Biochemist: The target is a bacterial protein containing a HicB-like antitoxin domain, and the binder is a nanobody.

Target sequence: MSYKIDVVIEKDADGYYAYCPALKGCQTQGDTLEEVQANIKEAIELYLSTLSEEEKQALQKQEVLTMTLEMQVA

Starting nanobody: EVQLLESGGGEVQPGGSLRLSCAASGFTFPGRAMSWYRQAPGKQREWVSVIFSSGTTQYAESVKGRFTISRDNAKNTLYLQMSSLRAEDTAVYYCAKLDDVDGGVELYWGQGTLVTVKP

This is the structural model for those sequences.
């Protein structure tokens, strides 16, 4: 069975950080984009492998929606 | 055949140190993420630490700064260096790998090694 997992990758001066909004606590880091992409894939595999069938079914019903807002603040 | 054999468990006083080892065979060790889990009496098994194929390490918040995961690819051995041990660290510790099966991945577990931190 395949799962579609949304990943958010953040980059700053220290490197790359990745996490999964739908998978609480599933996160990793890397020095390059390629590294963090490989690491988060492994992290997701580990995370999913610990879930019960009921938890996996609940995950399949969940949706993650993202949007970008431009905000002006003082 | 995949085999994971944990060792290094024992009794230790609070504040003490232990190093756990996991001898791995039957798969391509350097190309897989490896992890440690633990299970205290009467509790669910919980994740402790992971070392990714890239060498990146991560730790559960409860063990950060006290435990260090490492691997020796030449010896096909995973390690967990534990320090500043506390009574709540008492558990059976398991090393685990992802088992690559048709249709997905599953965790393969060793038999575990008991760590007892005396109160």

Where is the site?

Structural biologist: Numbering each chain sequentially, it spans the target's Gln27–Gln29 strand and a helical face from Glu35 to Thr50. All structures and outcomes here come from computational prediction, not measurement.

Biochemist: Each variant carries replacements in the template, our best nanobody so far. What about F52Y/T56A/V105A?

Structural biologist: The start has no reliable placement, so its contacts are unknown. The variant is expected to be a weaker binder. It cannot be placed either, leaving the reason unclear.

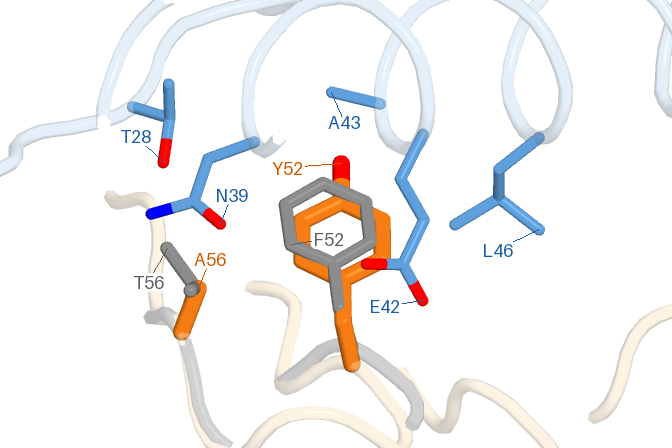
F52Y/T56A near target Asn39 and Glu42, with old side chains gray, new ones orange and target residues blue. Here and below, any dashes link polar atoms that lie close in one sampled model; the text follows the consensus of the predictions, so the two can differ.

Biochemist: And P30D/S53R/G104S, from the same start?

Structural biologist: This is expected to be a stronger binder and becomes the template. It docks, with a backbone hydrogen bond between Arg53 and target Glu42. Asp30 and Ser104 make no lasting contact, but no replacement can be credited alone.

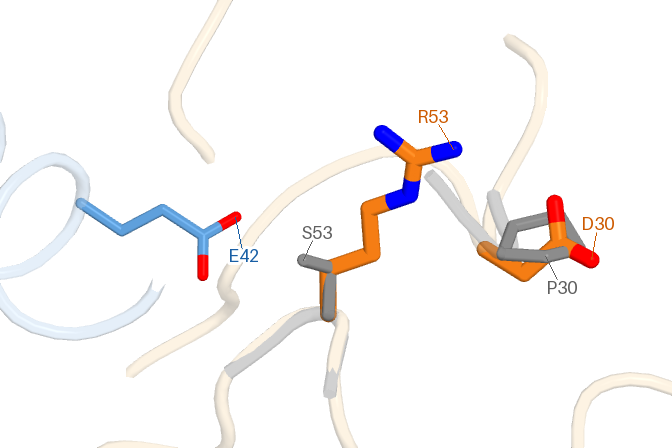
S53R/P30D, shown with target Glu42.

Biochemist: What does F52Y/L107I do?

Structural biologist: Phe52 in CDR2 rests against target Thr28, Asn39, Glu42 and Ala43, and Leu107 in CDR3 against target Ser49. A much weaker binder is expected. Docking becomes uncertain, perhaps because the added hydroxyl or shifted branch fits poorly.

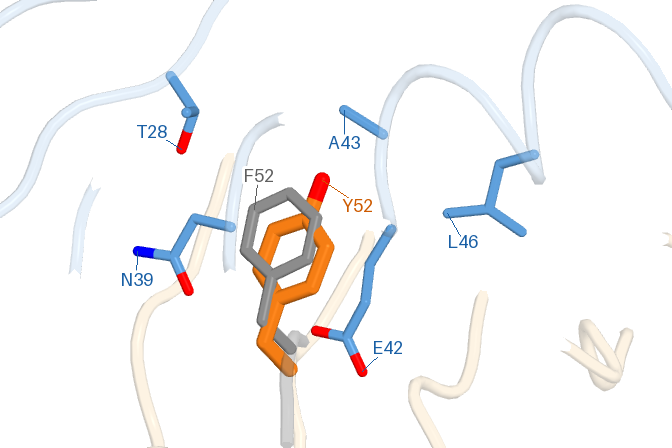
F52Y near target Thr28, Asn39 and Ala43.

Biochemist: How about A33R/T56R/L107H?

Structural biologist: Ala33 in CDR1 has a backbone hydrogen bond with target Glu42, Thr56 bonds to target Glu35 and Asn39, and Leu107 meets target Ser49. The variant is expected to be a far weaker binder, without a settled position. The arginines may be too bulky, despite the acidic surface.

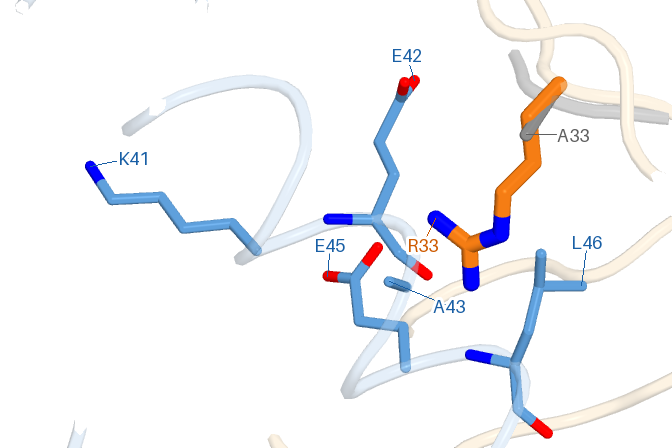
A33R near target Glu42 and Glu45.

Biochemist: And S35L/V50I/T56L?

Structural biologist: Binder Ser35 grazes target Leu46, Val50 leans on it, and Thr56 supplies hydrogen bonds. We expect a much weaker binder. No clear arrangement emerges; losing the Thr56 hydroxyl or crowding Leu46 could be responsible.

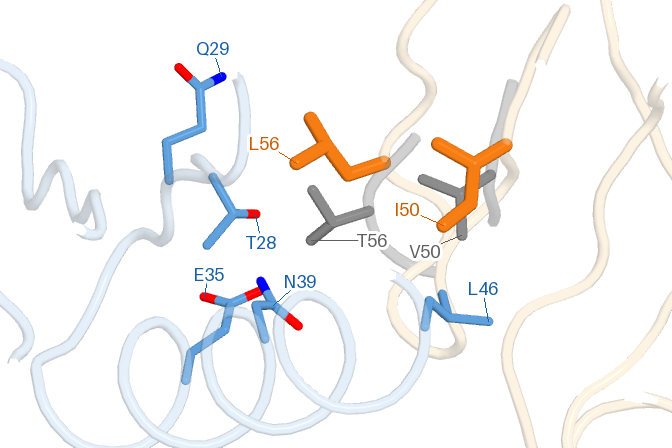
T56L/V50I with target Glu35, Asn39 and Leu46.

Biochemist: What happens with R32P/S35H/L107D?

Structural biologist: Arg32 in CDR1 forms a salt bridge with target Glu45, while Ser35 and Leu107 adjoin target Leu46 and Ser49. This is expected to be a far weaker binder, with no dependable docking. Removing positive charge and adding negative charge probably suits this acidic helix poorly.

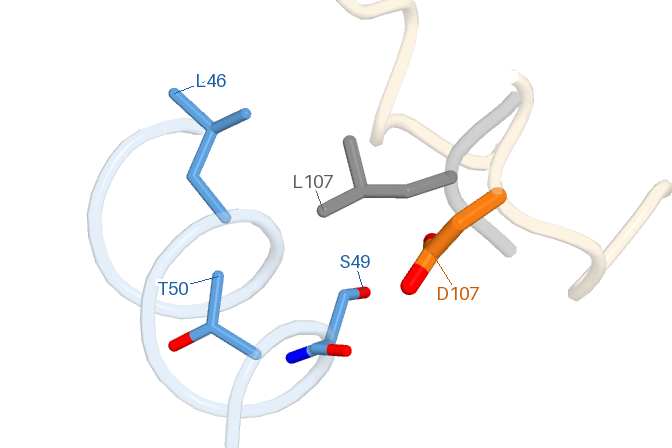
L107D near target Leu46, Ser49 and Thr50.

Biochemist: And T56G/Q58N, in CDR2?

Structural biologist: Thr56 bonds to the target helix, and Gln58 to target Thr28 and the Gln27 backbone. The expectation is a much weaker binder. Its placement is unresolved, possibly because shorter residues cannot reach those partners.

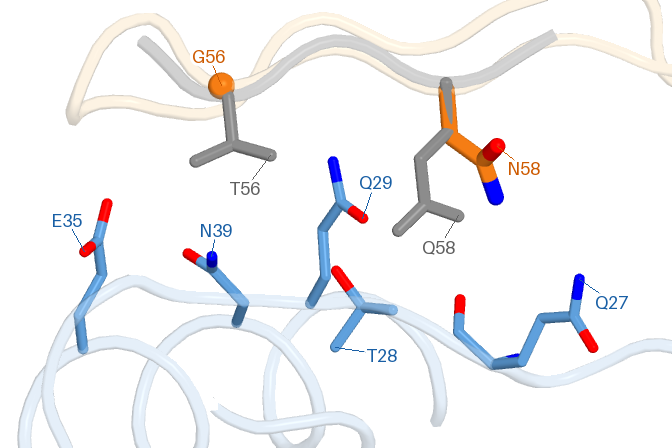
Q58N/T56G with target Gln27, Thr28 and Asn39.

Biochemist: What about F29D/V105T?

Structural biologist: Binder Phe29 has no consistent contact, and Val105 in CDR3 lies against target Glu45. The variant is expected to be a much stronger binder and becomes the template. Thr105 keeps that packing and adds a hydrogen bond to Glu45. Elsewhere, Arg32 gains a salt bridge to target Glu42, Leu98 reaches the same residue, and Trp109 meets target Thr50. A hydroxyl plausibly suits the carboxylate better than a methyl, though Asp29, without steady contact, may help indirectly.

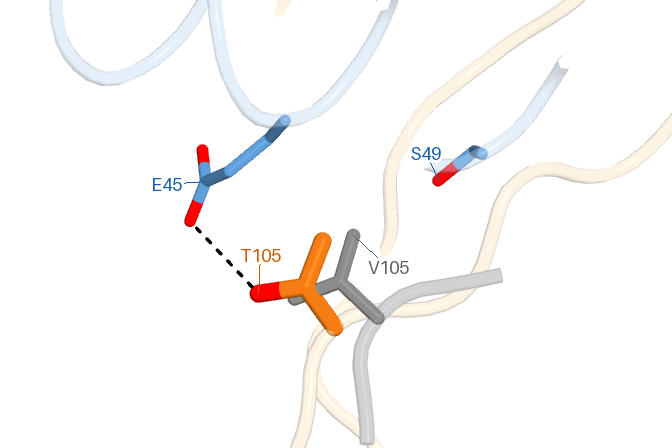
V105T beside target Glu45 and Ser49.

Biochemist: How does F52T/T56Y fare?

Structural biologist: Phe52 spans the target's strand and helix, and Thr56 now bonds only to target Asn39. A far weaker binder is expected, and it finds no definite position. Threonine probably underfills the ring's space, while tyrosine may crowd Asn39.

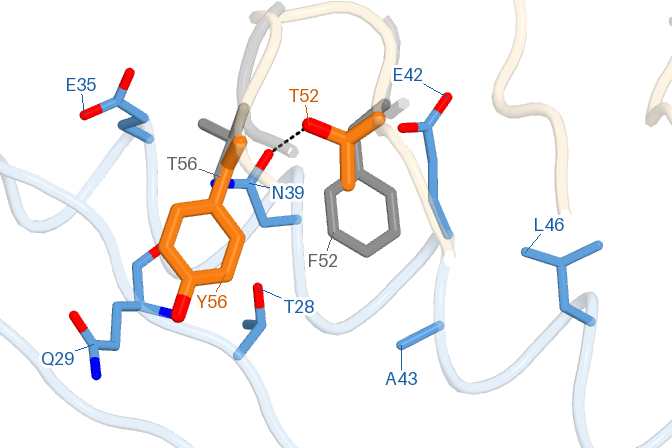
T56Y/F52T near target Thr28, Glu35 and Asn39.

Biochemist: And R32P/R53K?

Structural biologist: Arg32 pairs with target Glu42 and Glu45, and Arg53 has its backbone bond to Glu42. This is expected to be a weaker binder. Lys53 keeps that bond, but Pro32 only brushes Glu42, and binder Leu107 loses its contact with target Leu46. The missing salt bridges are the likely cost.

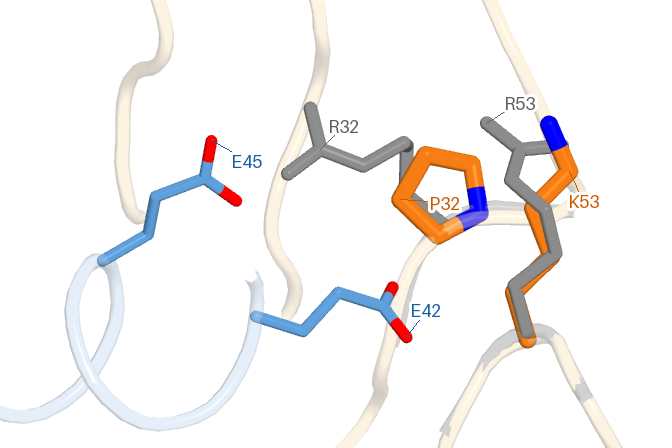
R32P/R53K with target Glu42 and Glu45.

Biochemist: What about L98F/T105N, in CDR3?

Structural biologist: Leu98 covers target Glu42, Glu45 and Leu46, and Thr105 bonds to Glu45. We expect a much weaker binder. Phe98 trades Glu42 for target Ser49, and Asn105 scarcely reaches Glu45. Binder Arg32 also loses Glu42, and Trp109 leaves target Thr50, suggesting a shifted fit along the helix.

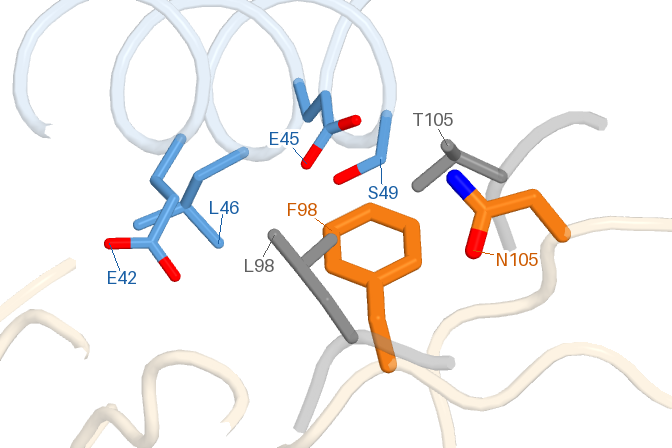
L98F/T105N with target Glu42, Glu45 and Ser49.

Biochemist: And F52S/L107V?

Structural biologist: Phe52 sits between strand and helix, and Leu107 touches target Leu46 and Ser49. The variant is expected to be a far weaker binder. It cannot be placed reliably, plausibly because both replacements remove nonpolar surface.

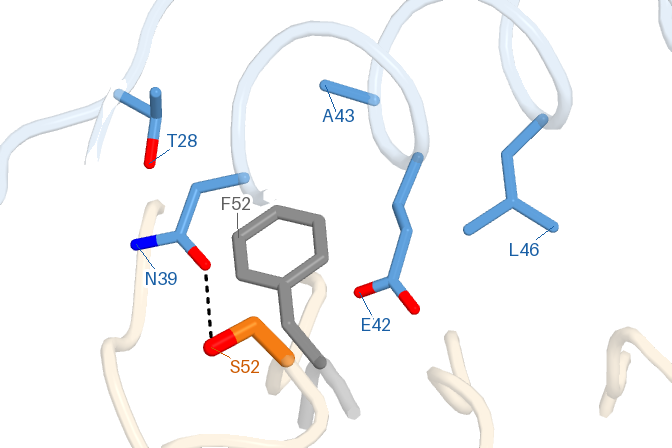
F52S near target Thr28, Asn39 and Ala43.

Biochemist: What does S54K/L98R do?

Structural biologist: Ser54 in CDR2 hydrogen-bonds to target Asn39, and Leu98 lies along the helix. A much weaker binder is expected, with docking undetermined. Long, charged side chains may fit neither spot, so positive charge alone seems insufficient.

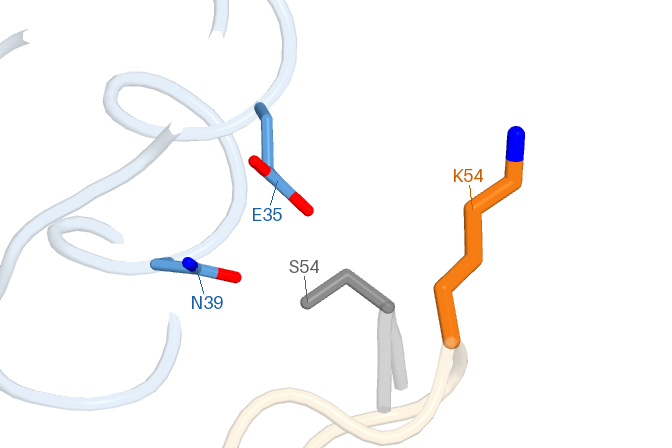
S54K near target Glu35 and Asn39.

Biochemist: How about R32H/F52H?

Structural biologist: These replace the arginine bridging target Glu42 and Glu45 and the ring beside target Ala43. The result is expected to be a far weaker binder. His32 merely rests on Glu42, while His52 bonds to target Thr28 and Glu42 but leaves Ala43. Binder Arg53 gains a salt bridge to Glu42, yet Ala33 and Gln58 lose their hydrogen bonds. The new polar contacts apparently cannot compensate.

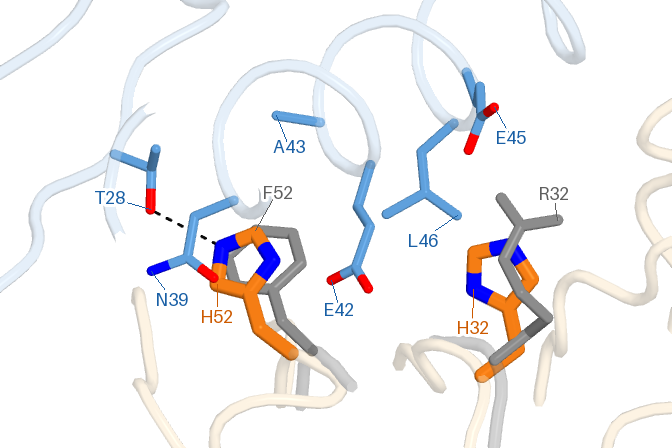
F52H/R32H with target Thr28, Glu42 and Glu45.

Biochemist: And V50L/F52Y?

Structural biologist: Val50 contacts target Leu46, beside Phe52's patch on strand and helix. We expect a weaker binder. Tyr52 keeps the ring's contacts and bonds to target Thr28, but Leu50 only skims Leu46. Binder Gln58 and Leu107 lose packing against Thr28 and Leu46 respectively, which may outweigh the added bond.

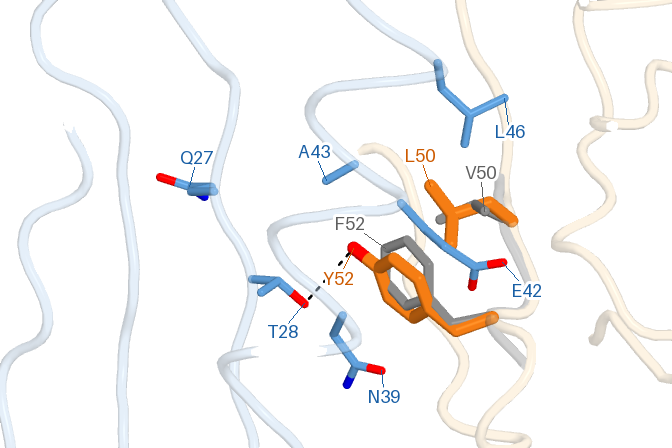
F52Y/V50L near target Thr28 and Leu46.

Biochemist: What about A33K/S54L/L107H?

Structural biologist: Ala33 sits against target Glu42, Ser54 bonds to target Asn39, and Leu107 covers target Leu46 and Ser49. This is expected to be a much weaker binder, lacking a credible placement. Lysine, like arginine earlier, may overfill position 33, though both variants also carry L107H.

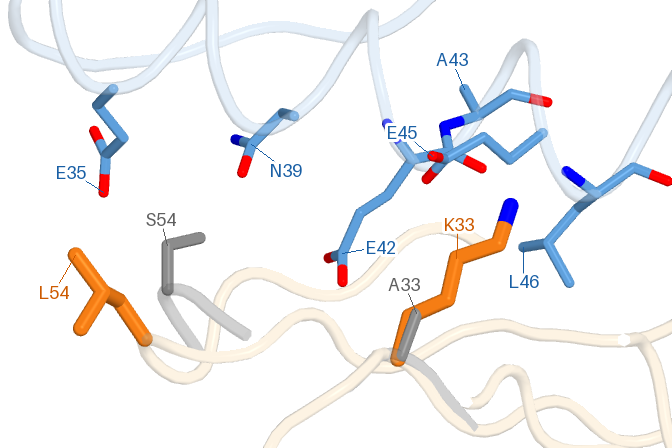
A33K/S54L with target Asn39 and Glu42.

Biochemist: And R32N/Q58G?

Structural biologist: Arg32 holds target Glu42 and Glu45, and Gln58 holds the target strand. A far weaker binder is expected. Asn32 hardly meets Glu42, Gly58 has no stable contact, and Leu107 leaves target Leu46. The grip probably loosens on helix and strand together.

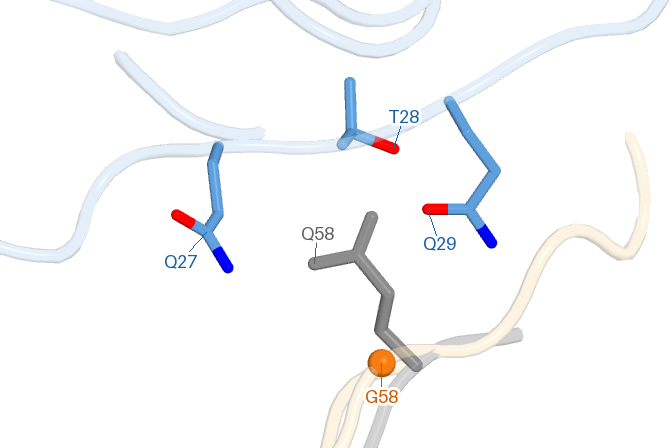
Q58G beside target Gln27, Thr28 and Gln29.

Biochemist: How does R32Y/F52H/S54L fare?

Structural biologist: Arg32 provides the salt bridges, Phe52 the central packing, and Ser54 a bond to target Asn39. The variant is expected to be a weaker binder. Tyr32 hydrogen-bonds to target Glu45, His52 bonds to target Thr28 and Glu42, and Leu54 touches target Glu35. These may only partly offset losing the salt bridges and the hydrogen bonds of binder Ser54 and Gln58.

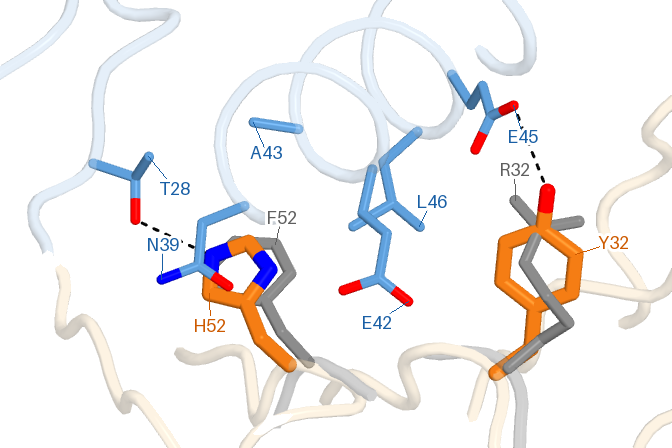
F52H/R32Y with target Thr28, Glu42 and Glu45.

Biochemist: Which design is best overall?

Structural biologist: The template carrying F29D/P30D/S53R/G104S/V105T. It has a confidently predicted interface and is expected to be a much stronger binder than the start.

Its sequence: EVQLLESGGGEVQPGGSLRLSCAASGFTDDGRAMSWYRQAPGKQREWVSVIFRSGTTQYAESVKGRFTISRDNAKNTLYLQMSSLRAEDTAVYYCAKLDDVDGSTELYWGQGTLVTVKP

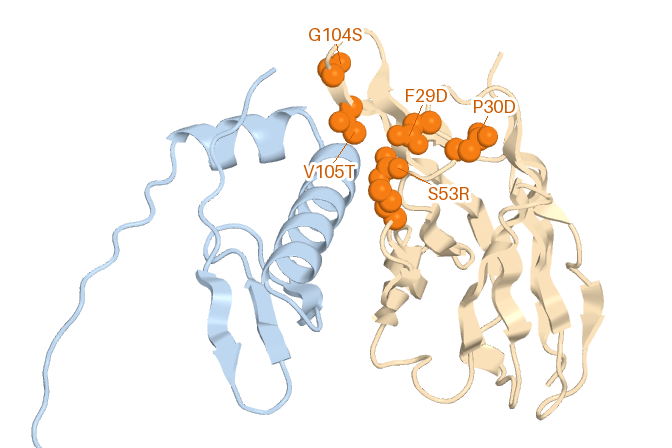
The final complex, with the target pale blue, the binder pale orange and side chains differing from the start as orange spheres.

Biochemist: So what does this target want from a binder?

Structural biologist: The predictions favor arginine at binder position 32, facing target Glu42 and Glu45, threonine at 105 for Glu45, and backbone bonds to Glu42 from positions 33 and 53. They favor phenylalanine at 52 between strand and helix, small hydroxyl side chains at 54 and 56 for target Asn39, and glutamine at 58 to reach the strand. Binder Val50, Leu98 and Leu107 give target Leu46 nonpolar cover, while Tyr37 and Trp109 meet target Thr50.

Replacements always come in groups here, so individual preferences are inferences. Still, the predictions argue against removing the salt bridges, putting bulky residues at 33, 54, 56 or 98, shrinking 52 or 58, or trading close packing for extra charge or hydrogen bonds.